# Designing a minibinder for a Xanthomonas DUF4189 protein

The surface our binder covers is mostly β-strands and their connecting loops, on a DUF4189 domain-containing protein from Xanthomonas. The binder, 94 residues long, lays a short strand alongside one of the target's and rests its fourth helix on the neighbouring surface.

Here is the target: MSAPPPRPTGEWIKTWVAIVNADSTQEAWASSRMLSKEQAEDDALDQCRVAGYKGCTVTFTYRNQCVAISSPSSGATQGGIAGRADLAKAKSAAVGICKKNGGSGCSVIYSECSEPVFKKF

And here is the starting binder: QKITFEKNKLNAFAKMIEEMRKKHGLTDEQAKRLLEILELYKSGKISFKEVREELIKIFEELGINPYDSANEWDKSEDAAGFLIFFNLAVSFLQ

Co-folded model of the target and the binder:
Amino acid sequence: MSAPPPRPTGEWIKTWVAIVNADSTQEAWASSRMLSKEQAEDDALDQCRVAGYKGCTVTFTYRNQCVAISSPSSGATQGGIAGRADLAKAKSAAVGICKKNGGSGCSVIYSECSEPVFKKF
Amino acid sequence: QKITFEKNKLNAFAKMIEEMRKKHGLTDEQAKRLLEILELYKSGKISFKEVREELIKIFEELGINPYDSANEWDKSEDAAGFLIFFNLAVSFLQ
């Protein structure tokens, strides 16, 4: 006779990140590992507003993945963004997209994983 | 976390549109709408919010949701990149 499976002691919650841009700046702000899309958006908007910028706007959100953004030092003005399950693959893909778009000197300027967090009951 | 982009003064809009045509089938009509929106923004007739709303509408027509990367990822990457770098390029028009 086998014992019943143990009861779960918590759950894994996939997390969110939001990226916010503003008018007239080379900067953007990202939240980190937020428990909801709204929390991720509010956090990144607050960072932008605290920095004193106008027109703070959510540009992109992501969930439960690793994302990298690359930017060229010269060439085309568009960089690359990629999401993958693995951070190294996300970085490689983002650089590849930047080069494909005609960028030279493509390098990663942002990378993070929105990994799940364990929440006890 | 703060992200700092390299300074980007070149208008890459033509290259961005061509990439969308190649990879996602952006139509001539959609490209024309994007160019018209940019001119309206430059002339002060519409806000940045209105530019962004039209961009998202075009991505919806292509079956891309740039706000939610849980959709088809390769299409979402292009849309997210377009939104991020378009915002950057537009921010320098002022």

Every structure and binding outcome we discuss is computed, not measured. Each variant is compared with the parent sequence, meaning the best design so far. Substitutions are always in the binder, and target residues are identified as such.

## 1. Positions 6, 8 and 74

If we test Glu6→Pro, Asn8→Leu and Asp74→Glu, the variant should come out ahead of the starting sequence. The old residues at 6 and 8 only graze the target, whereas Pro6 rests on its Ser71 and Leu8 on its Gln78. Position 74 makes no lasting contact either way. Nonpolar side chains may seat this loop better, and all three substitutions carry forward.

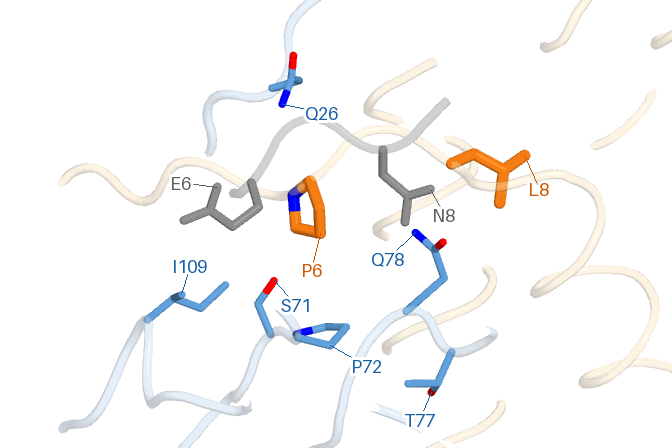
Glu6→Pro and Asn8→Leu near target Ser71 and Gln78, with old side chains gray, new ones orange and target residues blue. Each close-up shows one of several predicted models, with close polar atoms joined by dashes; some don't hold up in repeat predictions, and the text doesn't count them.

## 2. Positions 6, 82 and 93

Pro6→Tyr, Phe82→Val and Leu93→Ser are predicted to reduce affinity sharply. No reliable complex emerges, so we cannot read new contacts. Of the replaced residues, only Pro6 sits steadily against the target, though shrinking the other two could disturb the binder's own fold. The parent sequence stays.

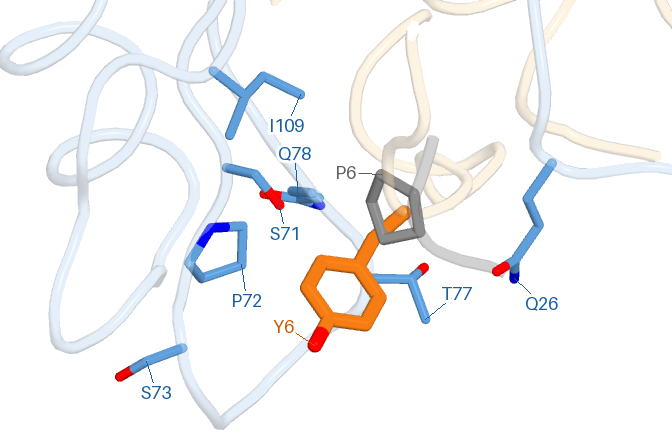
Pro6→Tyr near target Ser71 and Pro72.

## 3. Positions 67, 89 and 94

We examine binding for Tyr67→Asp, Ala89→Tyr and Gln94→Asn, and the predicted result is a large gain. Tyr67 merely brushes target Lys37, while Asp67 lies against target Phe60. On helix 4, Tyr89 reaches farther than alanine can and hydrogen-bonds to target Gln78. Asn94 has no stable partner. Elsewhere, the binder's Tyr41 and Phe48 engage the target's Asp23–Ser24 loop, so the benefit may be spread widely. This becomes the parent sequence.

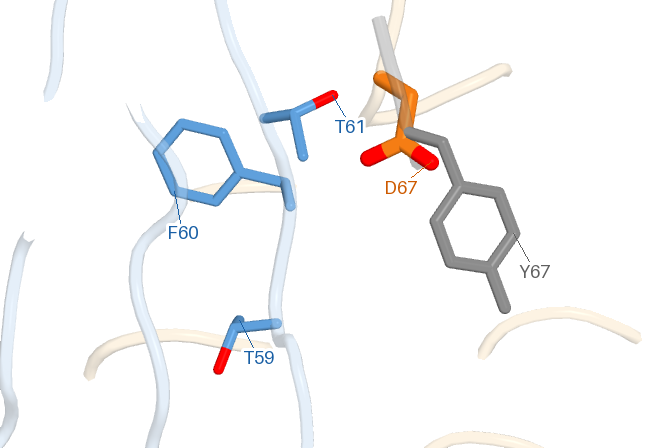
Tyr67→Asp near target Phe60, with the old binder laid onto the new pose.

## 4. Positions 5, 73 and 84

The Phe5→Tyr, Trp73→Met and Ile84→Lys form is predicted to grip much less tightly. Tyr5 retains the backbone bonds to target Gln26, but Met73 keeps little of tryptophan's packing, and the binder shifts. Ile84 sits against target Ile19, Thr59 and Phe60, and Lys84 gives all that up. A charge probably suits this largely hydrophobic patch poorly. We keep the parent sequence.

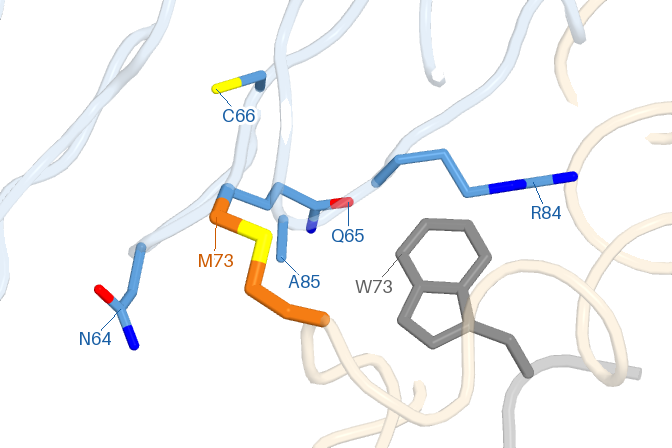
Trp73→Met near target Gln65, with the old binder laid onto the new pose.

## 5. Positions 6, 9 and 49

With Pro6→Trp, Lys9→Arg and Lys49→Arg, the binder is expected to grip far worse. Trp6 adds contact with target Ile109, and Arg9 trades a backbone pairing with target Gly75 for contacts along the same loop. Arg49 loses lysine's contact with target Thr57. The larger side chains may unsettle the binder's loop, and none is kept.

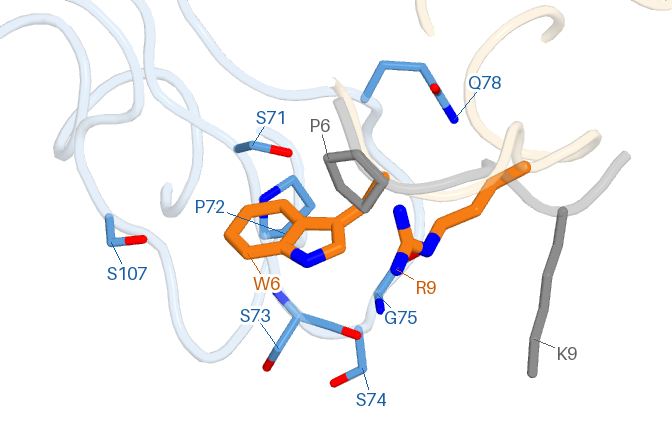
Lys9→Arg and Pro6→Trp beside target Ser71 through Gly75.

## 6. Positions 1, 41 and 77

A variant with Gln1→Arg, Tyr41→Phe and Glu77→Gln should fall far behind the parent sequence. Arg1 adds a hydrogen bond to target Ser111. However, Phe41 lacks the hydroxyl that bonds to the backbone of target Ser24, and neutral Gln77 reduces a salt bridge with target Arg84 to a hydrogen bond. Either loss could matter, and we drop the variant.

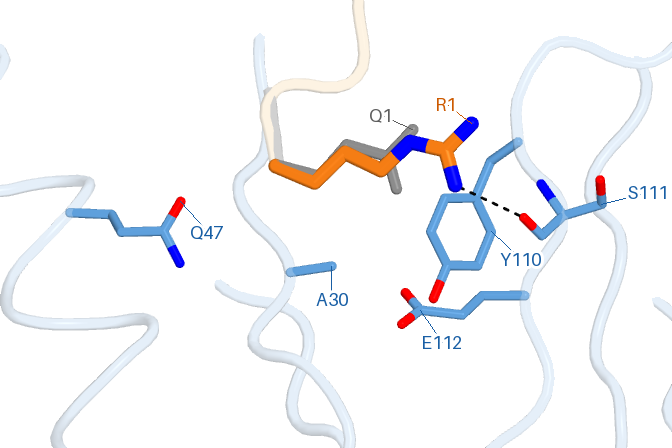
Gln1→Arg near target Tyr110 and Ser111.

## 7. Positions 3, 83 and 85

Ile3→Val, Leu83→Val and Phe85→Leu are predicted to weaken binding greatly. In the parent sequence, Ile3 meets target Ala28 and Tyr110, Leu83 meets target Thr59, and Phe85 covers target Ile69 and Gln78 through Gly80. Each replacement is smaller, plausibly leaving gaps, but there is no dependable model to check. We set these aside.

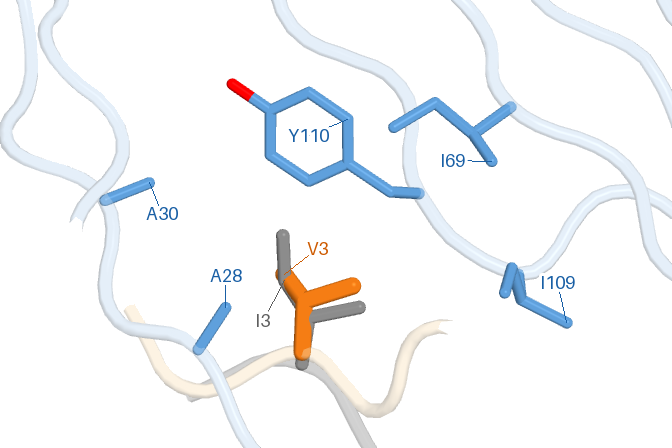
Ile3→Val near target Ala28 and Tyr110.

## 8. Positions 2, 3 and 9

For Lys2→Glu, Ile3→Pro and Lys9→Glu, the computed result is a large loss. The binder finds no convincing placement, so we reason from chemistry. Glu2 puts a negative charge where lysine pairs with target Glu27, and Pro3 lacks the backbone NH used in strand pairing with target Ala28. Lys9, which contacts target Gly75, also reverses charge. Nothing carries forward.

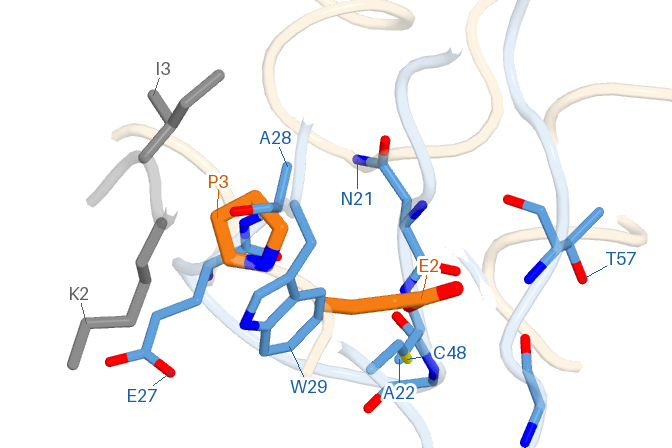
Ile3→Pro and Lys2→Glu near target Glu27 and Ala28, with the variant laid onto the earlier pose.

## 9. Positions 2, 3 and 19

The Lys2→His, Ile3→Met and Glu19→Gln form is predicted to hold on much less tightly. His2 replaces the salt bridge to target Glu27 with a hydrogen bond, Met3 keeps isoleucine's partners, and position 19 remains peripheral. Losing the charge pair may hurt, though these modest changes hardly explain so large a drop. The parent sequence stands.

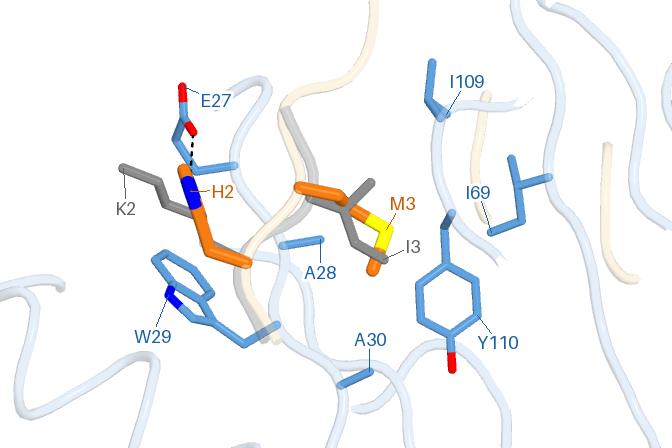
Ile3→Met and Lys2→His near target Glu27, Ala28 and Trp29.

## 10. Positions 1, 2 and 6

With Gln1→His, Lys2→Arg and Pro6→Arg, the modelled grip is worse. His1 and Arg2 preserve the old contacts, salt bridge included, while Arg6 leaves target Ser71 for Pro72, Ser74 and Gly75. Proline's rigidity may be what is missed, which would fit the tyrosine and tryptophan variants too. We stay with the parent sequence.

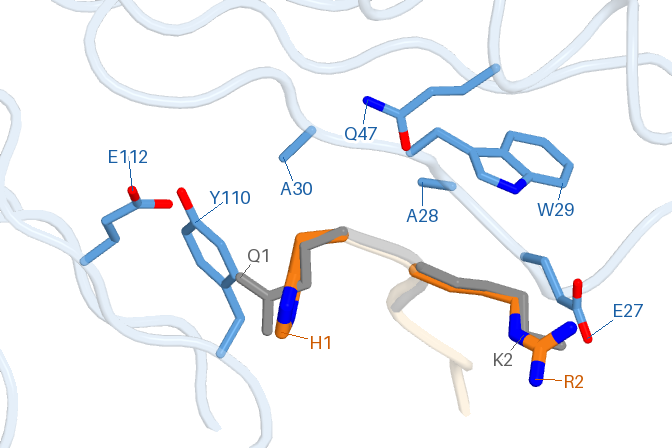
Gln1→His and Lys2→Arg near target Glu27, Trp29 and Tyr110.

## 11. Positions 1, 77 and 84

If we try Gln1→Arg, Glu77→Lys and Ile84→Gly, the variant should trail by a wide margin. Arg1 gains a salt bridge to target Glu112, but Lys77 now brings a like charge near target Arg84. Gly84 has no side chain to cover target Ile19 and Phe60, and the binder moves. Repulsion and lost packing probably outweigh the new bridge, and we discard the set.

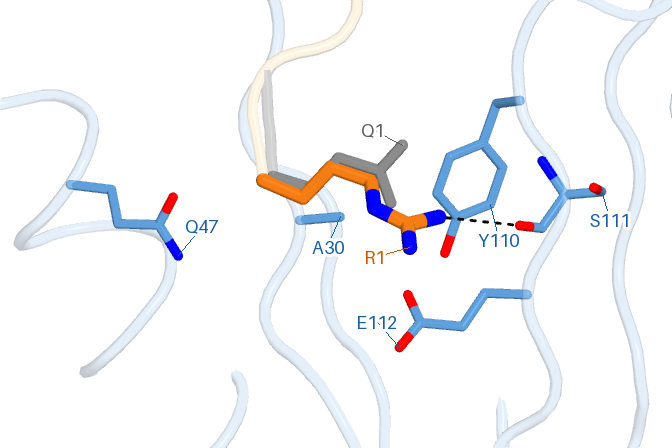
Gln1→Arg near target Ser111 and Glu112.

## 12. Positions 49, 67 and 82

Lys49→Tyr, Asp67→Glu and Phe82→Leu are predicted to lower affinity. The longer Glu67 leaves target Phe60 to reach Trp16, Lys37 and Thr61. Tyr49 loses target Thr57, and Leu82 makes no lasting contact. The binder shifts, so Glu67's new salt bridge may come at the expense of fit elsewhere. The parent sequence remains.

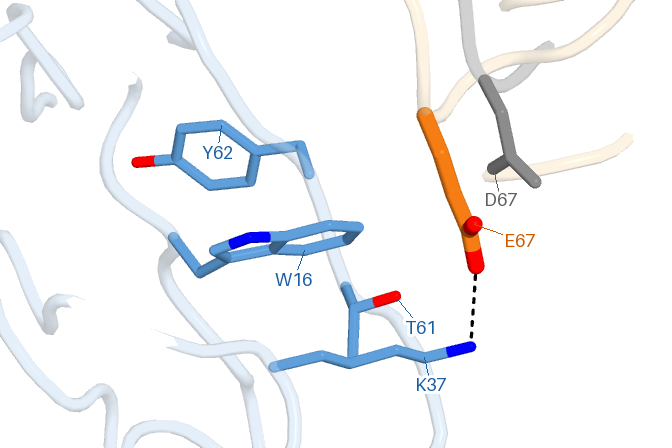
Asp67→Glu near target Trp16, Lys37 and Thr61, with the old binder laid onto the new pose.

## 13. Positions 5, 41 and 48

When we examine Phe5→Tyr, Tyr41→Lys and Phe48→Leu, the prediction is a loss in binding. Tyr5 trades packing on target Gln26 for Ile69. Lys41 swaps the bond to target Ser24 for a salt bridge with Asp23, and Leu48 keeps similar packing but loses its backbone bond to that aspartate. No single cause stands out, and none is retained.

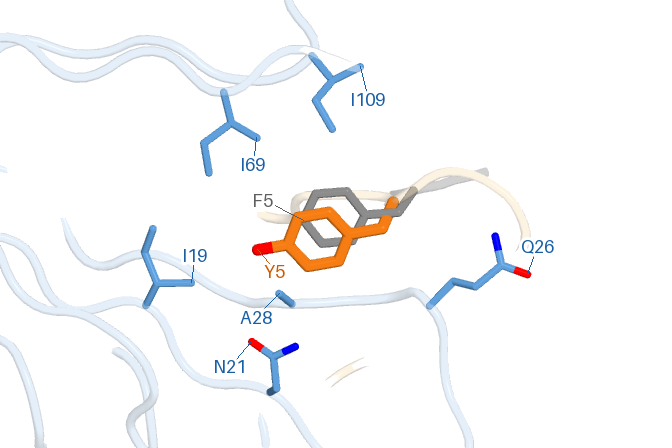
Phe5→Tyr near target Gln26, Ile69 and Ile109.

## 14. Positions 55, 73 and 91

The Leu55→Ile, Trp73→Met and Ser91→Gly form is predicted to grip more tightly. Neither Ile55 nor Gly91 steadily touches the target. Met73 gives up tryptophan's hydrogen bond to target Gln65 but still lies against Phe60, Ile81 and Gly83. Its flexible, nonpolar chain apparently fits here, suggesting that variant 4 suffers from its other substitutions. We cannot divide the credit, and all three enter the parent sequence.

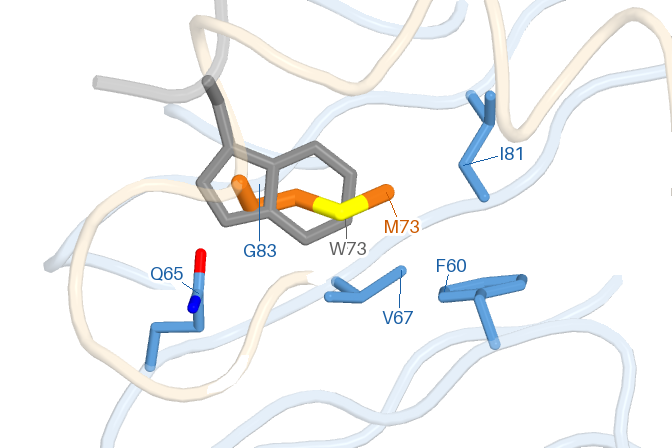
Trp73→Met near target Phe60, Ile81 and Gly83, with the old binder laid onto the new pose.

## 15. Positions 5, 9 and 88

With Phe5→Tyr, Lys9→Thr and Leu88→Phe, the binder is expected to grip worse. Tyr5 adds hydrogen bonds to the backbone of target Ser70 and Gly79 but leaves Ala28. Thr9 gains bonds to target Gly75, and Phe88 settles against target Gln26 and Glu27. These additions do not explain the decline, although the binder's Leu10, Lys15 and Leu83 lose contacts. We keep the parent sequence.

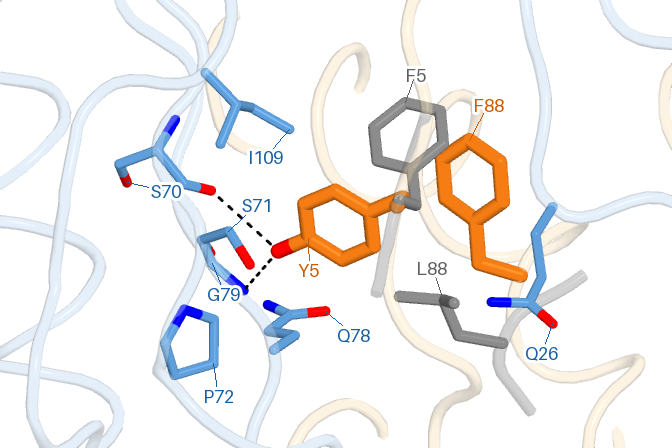
Phe5→Tyr and Leu88→Phe near target Gln26, Ser70 and Gly79.

## 16. Positions 47, 77 and 83

A variant carrying Ser47→Ile, Glu77→Arg and Leu83→Gln should finish well behind. Position 47 still only skims target Asp23. Arg77 loses the salt bridge to target Arg84, and as the binder shifts, Gln83 leaves target Thr59 for the region around Gly80 and Asn101. This again suggests that position 77 needs its negative charge. The variant is dropped.

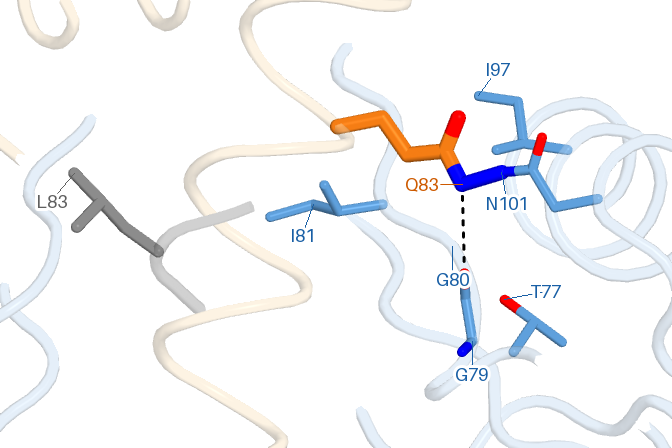
Leu83→Gln near target Gly80, Ile97 and Asn101, with the old binder laid onto the new pose.

## 17. Positions 5, 84 and 88

Phe5→Tyr, Ile84→Lys and Leu88→Phe are predicted to cut affinity steeply. The binder repositions, with Tyr5 and Phe88 both meeting target Ile69. Lys84 retains target Phe60 but loses Ile19 and the backbone bond to Asn21. Variant 15 shares both aromatic substitutions and suffers less, which casts suspicion on Lys84. The parent sequence is unchanged.

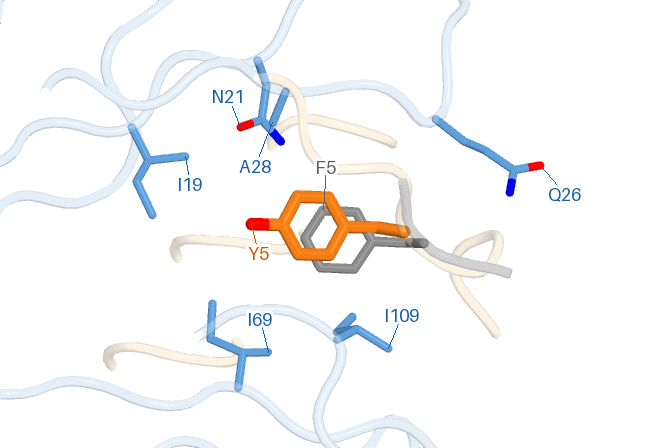
Phe5→Tyr near target Ala28, Ile69 and Ile109.

## 18. Positions 9, 48 and 87

For Lys9→Thr, Phe48→Leu and Asn87→Ile, computed binding shows a large loss. Thr9 gains a backbone bond to target Gly75, and Leu48 preserves phenylalanine's contacts. Asn87, however, hydrogen-bonds to the backbone of target Ala22 and Thr25, which isoleucine's side chain cannot do. Losing that anchor may be why the binder shifts. We keep none of these.

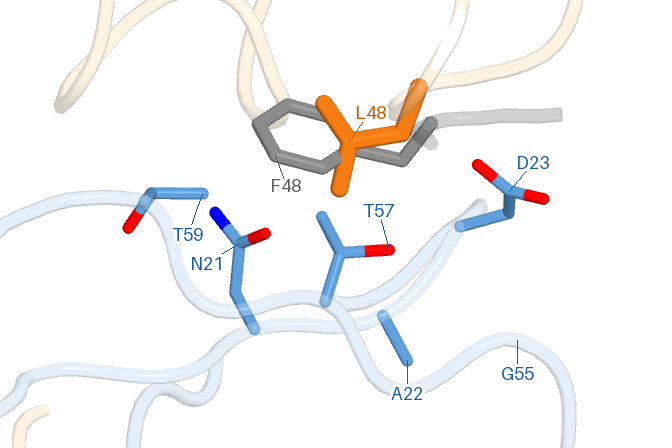
Phe48→Leu near target Asn21, Asp23 and Thr57.

## 19. Positions 3, 16 and 89

The Ile3→Pro, Met16→Leu and Tyr89→Lys form is predicted to grip far less tightly. No trustworthy complex appears. Proline presumably disrupts pairing with target Ala28, and Lys89 removes the tyrosine that packs against and bonds to target Gln78. Met16 has little contact to lose. The parent sequence is retained.

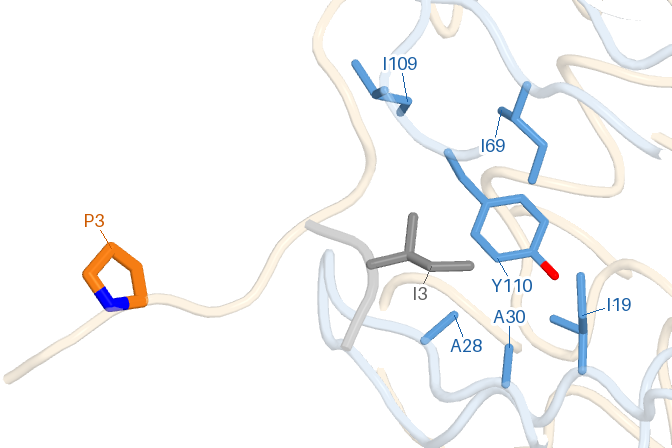
Ile3→Pro near target Ala28 and Tyr110, with the variant laid onto the earlier pose.

## What this target wants

The best design is variant 14, which also carries the substitutions from variants 1 and 3. It is predicted to bind far better than the starting design, with a confidently modelled interface.

Its sequence is: QKITFPKLKLNAFAKMIEEMRKKHGLTDEQAKRLLEILELYKSGKISFKEVREEIIKIFEELGINPDDSANEMEKSEDAAGFLIFFNLYVGFLN

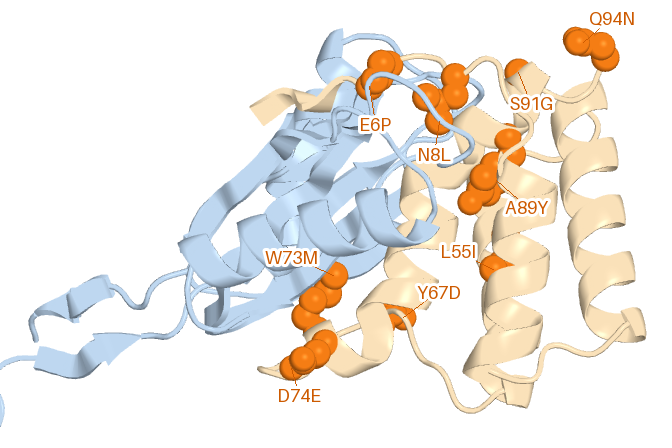
The whole final complex, with the target pale blue, the binder pale orange and side chains that differ from the start as orange spheres.

Because substitutions come in groups, our lessons about individual positions are inferences. At the binder's N-terminus, the predictions favor an intact strand pairing: a positive residue at 2 facing target Glu27, Ile3 against target Ala28 and Tyr110, and Phe5 against target Ile109. In the following loop they favor nonpolar Pro6 and Leu8.

On helix 4, they favor hydrophobic side chains at 73, 83, 84 and 85, covering the target around Ile19, Thr59, Phe60 and Ile69. They also favor acidic residues at 74 and 77, both of which finally pair with target Arg84. Hydrogen bonds complete the fit, from Tyr41 and Asn87 to the target's Ala22–Thr25 loop and from Tyr89 to its Gln78.

The predictions argue against proline in the binder's strand, bulky replacements for Pro6, a neutral or positive residue at 77, and lysine or glycine at 84. Above all, they favor preserving these anchors over adding a new salt bridge or hydrogen bond at their expense.